Scientist: A helical leucine on our target, a ketosteroid isomerase-like protein, sits among the aromatic side chains of a 69-residue minibinder.

The target is: MKKVLLLLFFSVLQIFSAQEENILKVMANQQIAWNAGNLDQFMQGYWNSEEMMFIGKSGPNYGWQKTLDNYKKSYPTKEKMGTLSFTDQKIKMLGKDYAQVFGKWHLQRTEGDLGGIYTLIFQKFKNGWKIISDHTE

The starting binder is: MVVPLKFSDDSYSSVVAESKDGKQLAIIAMPKFAYISDGDTFEKVNGTPEEVAEYLKEKYGVELDVEVD

Modelled complex:
């Protein structure tokens, strides 16, 4: 193996590791916002575009604003939002500007817990990593 | 307040806990390290689940109920 090829390989792995941390930071900020009852801040993790896709149980919806409106309808109070935690979360880098994240989500609520799975596609933009596609059940 | 956190091989688990100073902290854990974020900062703490729990208790007053799979 030539030293130049090895150096390029290690540099790519270091970039992927640093980008994984940036993606985790986006999701951490979303989790803090959710648990504070702040849906507007939670939505900052999503790509602010009419092309952003959110697939829930009722089928796909397109657009950042429609996704926010649906969250406000489904979770109209902090009590219904509950306390969000994640388990089994894994990140797969798809090159330097894309990633896939999947895991389990759980909402602890006094009226009864909710939980499910998610698969996210992240894209790196000039203003950071954003979710461009979310399939949550 | 005691916050349960499961440490699992090959995957992250994360919870939000309130520090003694009232800050909301995201704790994102793996078997050998965790990330701690308050929304502005993002720190990495290397250690076993027990060492991470001790760090959080001493620095932030956060108590974890550690579960290892």
């Amino acid at each position: 193996m030539k030293k130049v090829l090895l150096l390029l390989f290690f540099s790519v792995l270091q970039i992927f590791s640093a980008q994984e941390e940036n993606i985790l930071k986006v999701m951490a900020n979303q989790q803090i916002a959710w648990n504070a009852g702040n849906l507007d801040q939670f939505m900052q993790g999503y790509w602010n575009s009419e092309e952003m896709m959110f697939i829930g149980k009722s089928g796909p919806n397109y657009g950042w604003q429609k996704t926010l409106d649906n969250y406000k309808k489904s979770y109209p109070t902090k009590e219904k939002m509950g306390t969000l935690s994640f388990t089994d979360q894994k990140i797969k880098m798809l090159g330097k500007d894309y990633a896939q994240v999947f895991g389990k989500w759980h909402l602890q609520r006094t009226e009864g817990d909710l939980g499910g799975i998610y698969t996210l596609i992240f894209q790196k933009f000039k203003n950071g990593w954003k979710i461009i596609s979310d399939h949550t059940e | 307040m005691v916050v349960p956190l499961k440490f699992s091989d090959d995957s992250y688990s994360s919870v939000v806990a309130e520090s003694k100073d009232g800050k909301q902290l995201a704790i994102i854990a793996m078997p050998k390290f965790a990330y701690i974020s308050d929304g502005d900062t993002f720190e990495k703490v290397n250690g076993t689940p027990e060492e991470v729990a001790e760090y959080l208790k001493e620095k932030y007053g956060v108590e974890l109920d550690v579960e290892v799979d």

Colleague: That is target L24, and nearby, the binder's second strand pairs with target F86 and Q89. All structures and outcomes here are a model's predictions, plausible but unconfirmed by measurement.

Scientist: Each round alters the parent, the best binder so far. What does the substitution Y12N do?

Colleague: Y12 rests against target L24 and Q89, sharing a backbone hydrogen bond with Q89. Predicted affinity decreases sharply. No reliable pose emerges, perhaps because small, polar asparagine cannot cover the leucine.

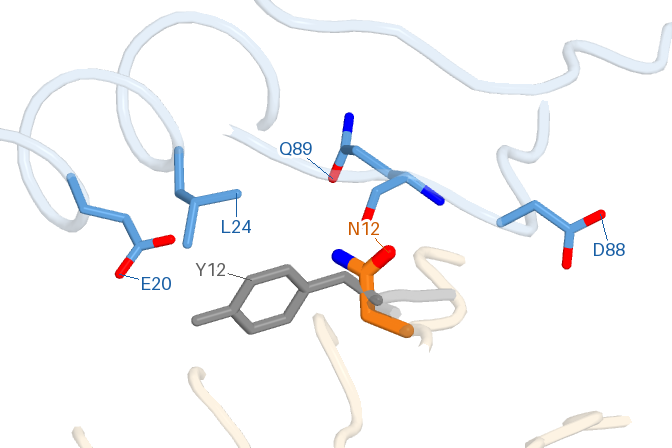
Y12N overlaid on the parent's pose, with the old side chain gray, the new one orange, and target E20, L24, D88 and Q89 blue. Only one of the repeated predictions is pictured each time, with dashes for its possible hydrogen bonds; the text goes by what most predictions agree on, which may be fewer bonds.

Scientist: What about S11A, S14K and F42W?

Colleague: Binder S11 touches target D88, Q89 and K90, S14 hydrogen-bonds to target Q31 and F86, and F42 covers target L24 and K25. The calculation strongly disfavors the set. Its placement is uncertain; lysine or tryptophan may be too bulky.

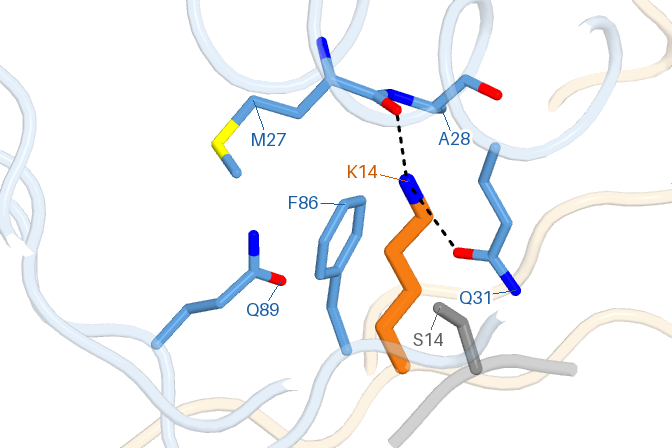
S14K with target M27, A28, Q31, F86 and Q89.

Scientist: And Y12S, A26V and D40Y?

Colleague: Y12 covers target L24, A26 meets target A28 and I32, and D40 has no lasting partner. This underperforms in silico. S12 hydrogen-bonds to target D88 and Q89 but leaves L24, while V26 adds target Q31 and V16 loses target I32. Lost packing may outweigh the gains, which include binder K6's salt bridge to target D88.

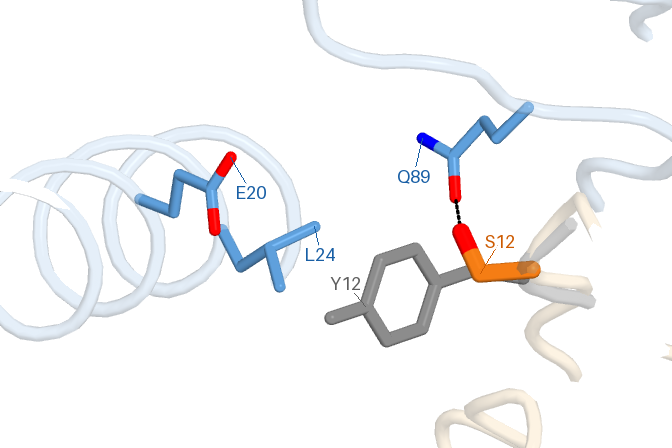
Y12S with target E20, L24 and Q89.

Scientist: How do Y12E, S14Y and V15L fare?

Colleague: Y12 and S14 pair with the target strand, while V15 grazes target Q31 and S85. Predicted affinity decreases greatly. No dependable pose remains; charge beside target L24 or crowding at binder position 14 could be responsible.

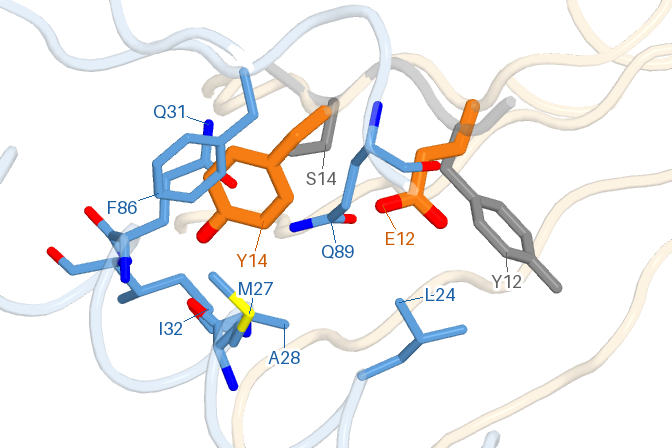
Y12E and S14Y on the parent's pose, with target L24, Q31, F86 and Q89.

Scientist: Suppose we take Y12Q, V15D and D40Q?

Colleague: Of the old residues, only Y12 engages firmly, at target L24 and Q89. The variant underperforms badly in silico. Its docking is unresolved, possibly because glutamine offers less nonpolar surface and aspartate suits strands poorly.

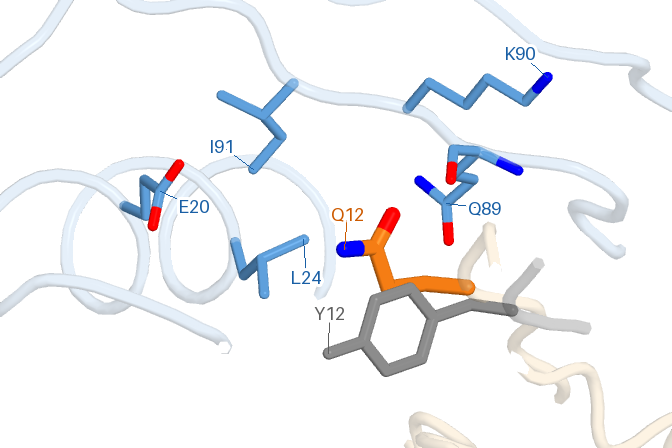
Y12Q with target L24, Q89 and K90.

Scientist: What comes of D10R, A26Q and D40E?

Colleague: D10 brushes target K90, A26 faces target A28 and I32, and D40 is free. The calculation heavily disfavors them. No convincing complex forms; arginine might repel K90, or glutamine might not fit against the helix.

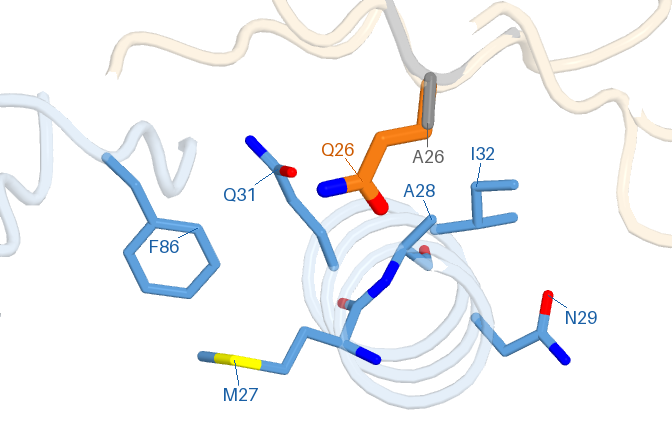
A26Q on the parent's pose, with target A28, Q31 and I32.

Scientist: And Y12T, S14M and V15D?

Colleague: These replace strand residues touching target L24, Q31, F86 and Q89. There is a large decrease in predicted affinity. Without a trustworthy pose, disturbed strand pairing is only a guess.

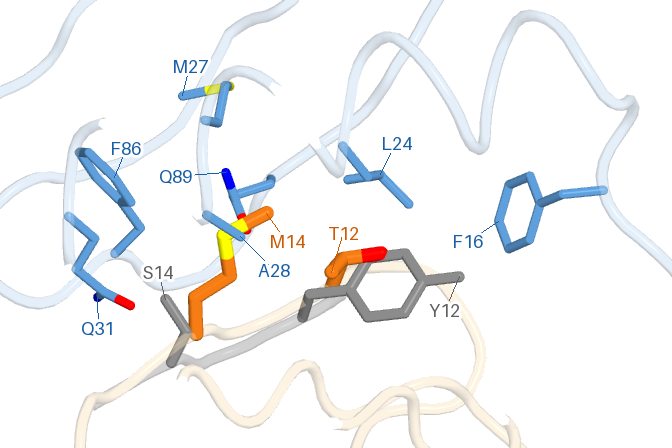
S14M and Y12T with target L24, Q31, F86 and Q89.

Scientist: What happens with S11V, Y12L and D40N?

Colleague: Binder S11 lies along target D88 to K90, Y12 covers target L24, and D40 is unengaged. The combination is strongly disfavored by the calculation. V11 loses target Q89, L12 keeps its packing and adds a backbone bond to target D88, and N40 skims target K25. These contacts hardly explain so large a drop.

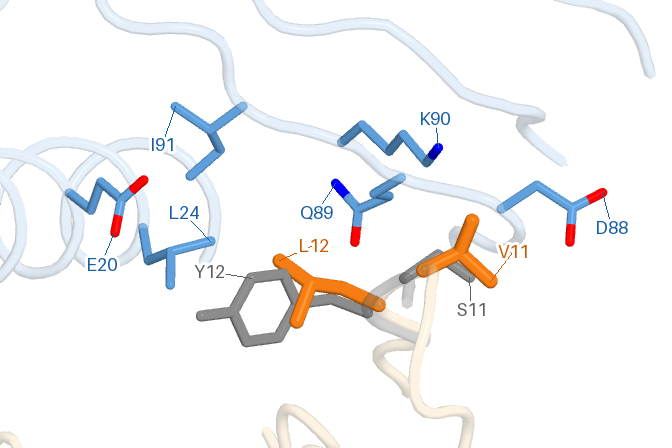
Y12L and S11V with target L24, D88, Q89 and K90.

Scientist: And Y12L alone?

Colleague: Again it replaces the ring against target L24 and Q89. Predicted affinity increases, making this the new parent. L12 keeps both, reaches target F16 and bonds to the backbone of target D88, while binder M30 gains target Q14. Leucine probably fits this nonpolar patch better. The previous round's loss therefore seems to involve S11V, D40N or both.

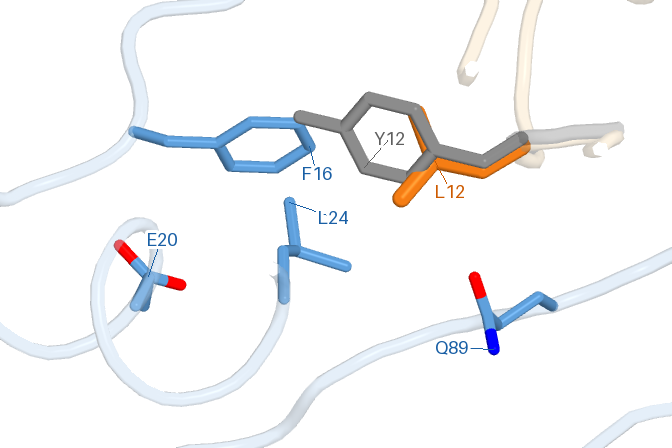
Y12L with target F16, E20, L24 and Q89.

Scientist: With L12 carried forward, what does V66P do?

Colleague: V66, in the sixth strand, has no stable target contact. The variant underperforms in silico. Proline has none either, but binder Y35 loses target F16, so a distorted sheet may be acting at a distance.

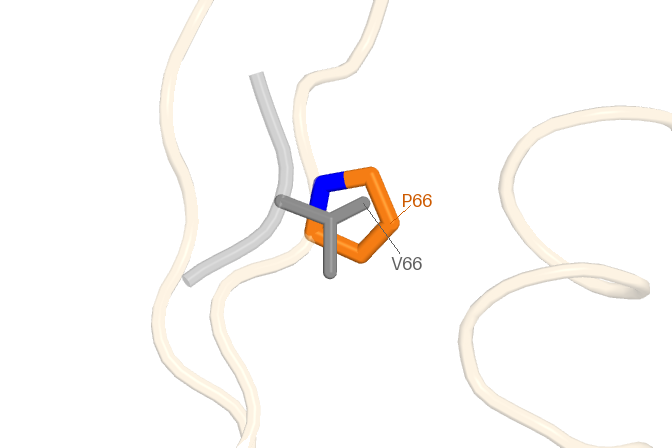
V66P, with no target residue nearby.

Scientist: How about D9K, K32D and N46I?

Colleague: Only K32 reaches the target, lightly, at the target's S11 and L13. Predicted affinity is essentially unchanged, and the parent stays. Those contacts vanish, as does binder F33's with target Q14, suggesting they contribute little.

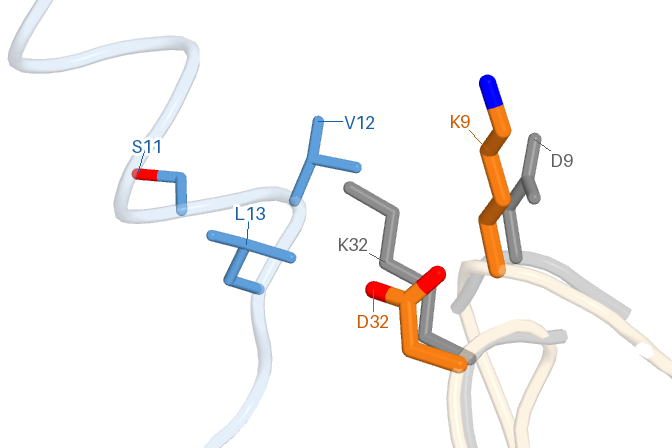
K32D and D9K with target S11, V12 and L13.

Scientist: And V68I?

Colleague: V68 sits in the sixth strand, off the interface. The calculation has no real preference, so the parent is kept. Isoleucine, similar in chemistry, also finds no partner.

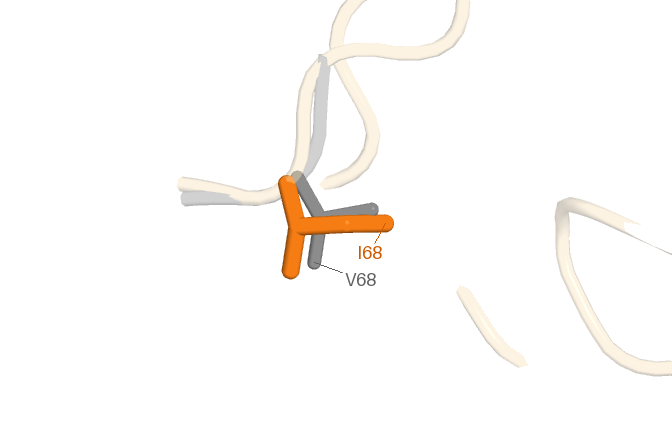
V68I, with no target residue in range.

Scientist: What of D10E, A26M and F42I?

Colleague: In this parent, D10 forms a salt bridge with target K90, A26 meets target A28 and I32, and F42 spans target E21, L24 and K25. Predicted affinity decreases steeply. The pose is unreliable; methionine may crowd the helix, or isoleucine may cover less of it than the ring.

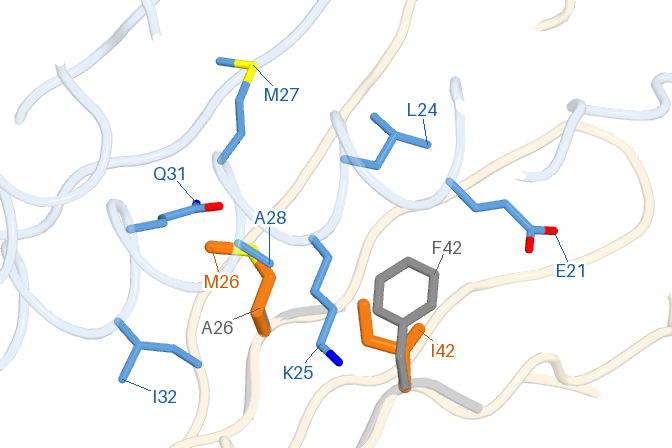
A26M and F42I on the parent's pose, with target E21, L24, K25, A28 and I32.

Scientist: What follows from S14Q, I28F and K32L?

Colleague: S14 hydrogen-bonds to target Q31 and F86, I28 grazes target L24 and A28, and K32 is peripheral. The trio underperforms severely in silico. It cannot be placed with confidence, like every variant enlarging S14, which suggests tight space there, though that substitution never comes alone.

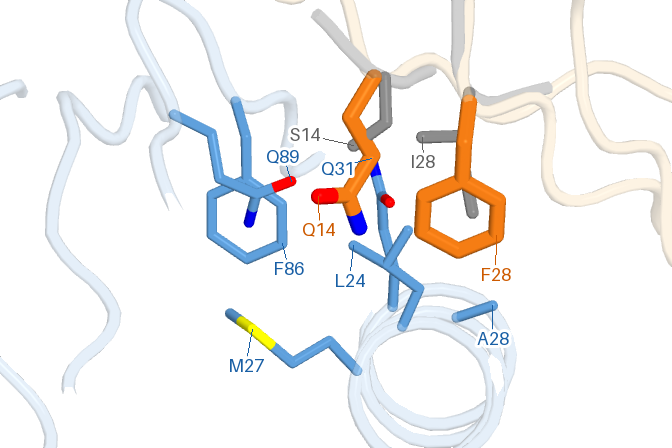
S14Q and I28F on the parent's pose, with target L24, A28, Q31 and F86.

Scientist: And M1E?

Colleague: M1, at the binder's tip, makes no persistent contact. The substitution is disfavored by the calculation. Glutamate gains no partner, and binder M30 loses target Q14, for no evident reason.

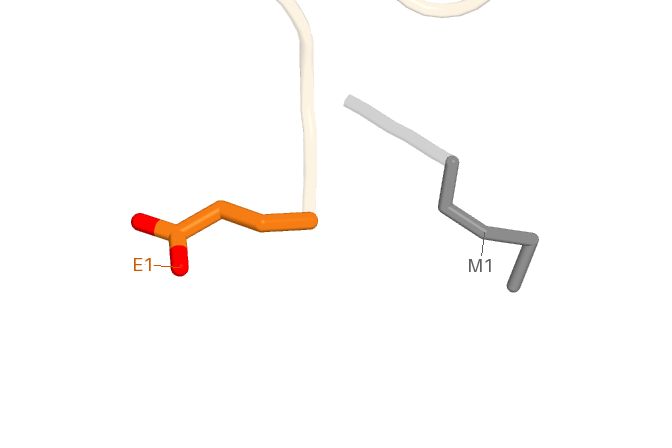
M1E with the parent overlaid on the new pose and no target residue nearby.

Scientist: How do V16P, A26L and G39L do?

Colleague: V16 rests on target Q31, I32 and N35, A26 on target A28 and I32, and G39 brushes target N29 and I32. Predicted affinity decreases dramatically. No clear pose results; proline may disrupt the strand, or the leucines may collide with the helix.

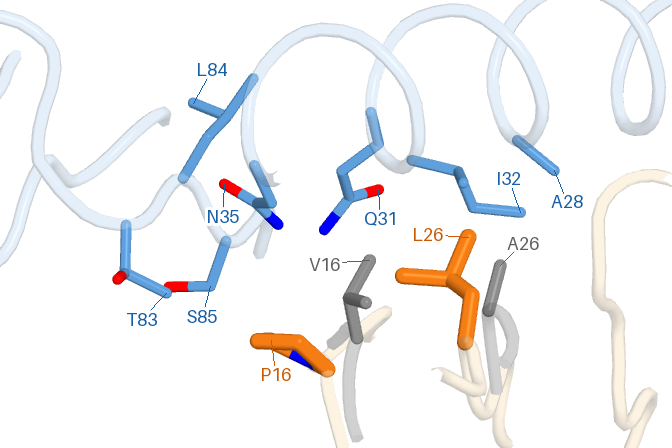
V16P and A26L with target A28, Q31, I32 and N35.

Scientist: What about E18P, P31R and N46E?

Colleague: None of the old residues holds a target contact. The variant outperforms the parent in silico and replaces it. The new residues are equally unengaged, so contacts do not explain the gain, and no single substitution can be credited.

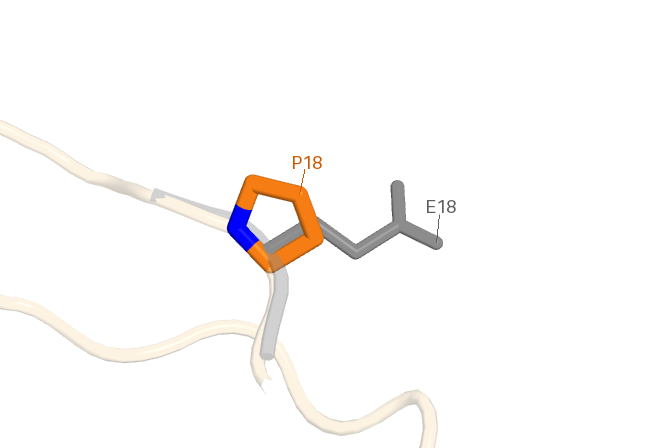
E18P, with no target residue close by.

Scientist: Which design comes out best overall?

Colleague: The one carrying Y12L, E18P, P31R and N46E, with a confidently modelled interface and predicted affinity far above the start.

Its sequence is: MVVPLKFSDDSLSSVVAPSKDGKQLAIIAMRKFAYISDGDTFEKVEGTPEEVAEYLKEKYGVELDVEVD

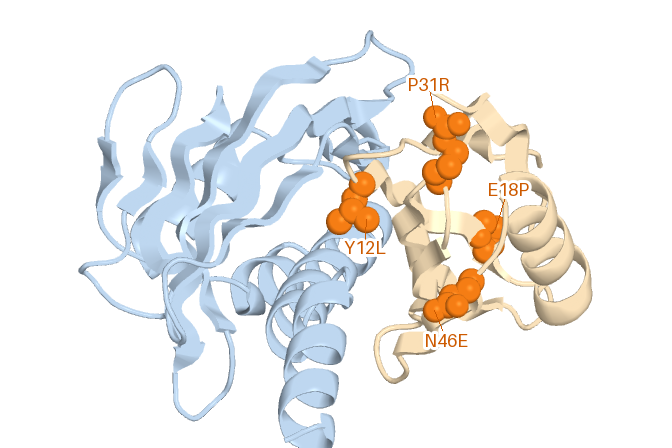
The final complex, with the target pale blue, the binder pale orange, and side chains differing from the start as orange spheres.

Scientist: So what does this target want from a binder?

Colleague: The predictions favor a strand whose backbone, at binder L12 and S14, pairs with target F86, D88 and Q89. Alongside, binder S11 touches target D88 and K90, and K6 offers D88 a positive charge. Position 12 does best as leucine, against target F16 and L24. Binder M30 and F33 add nonpolar cover for F16, and the aromatic Y35 and F42 cover L24, with Y35 hydrogen-bonding to target E21. Near target A28, Q31 and I32, the compact S14, V16 and A26 appear preferred.

The predictions disfavor polar replacements at binder position 12 and proline at 66. They also argue against bulk at 14 or 26 and proline at 16, though that evidence comes only from combined substitutions.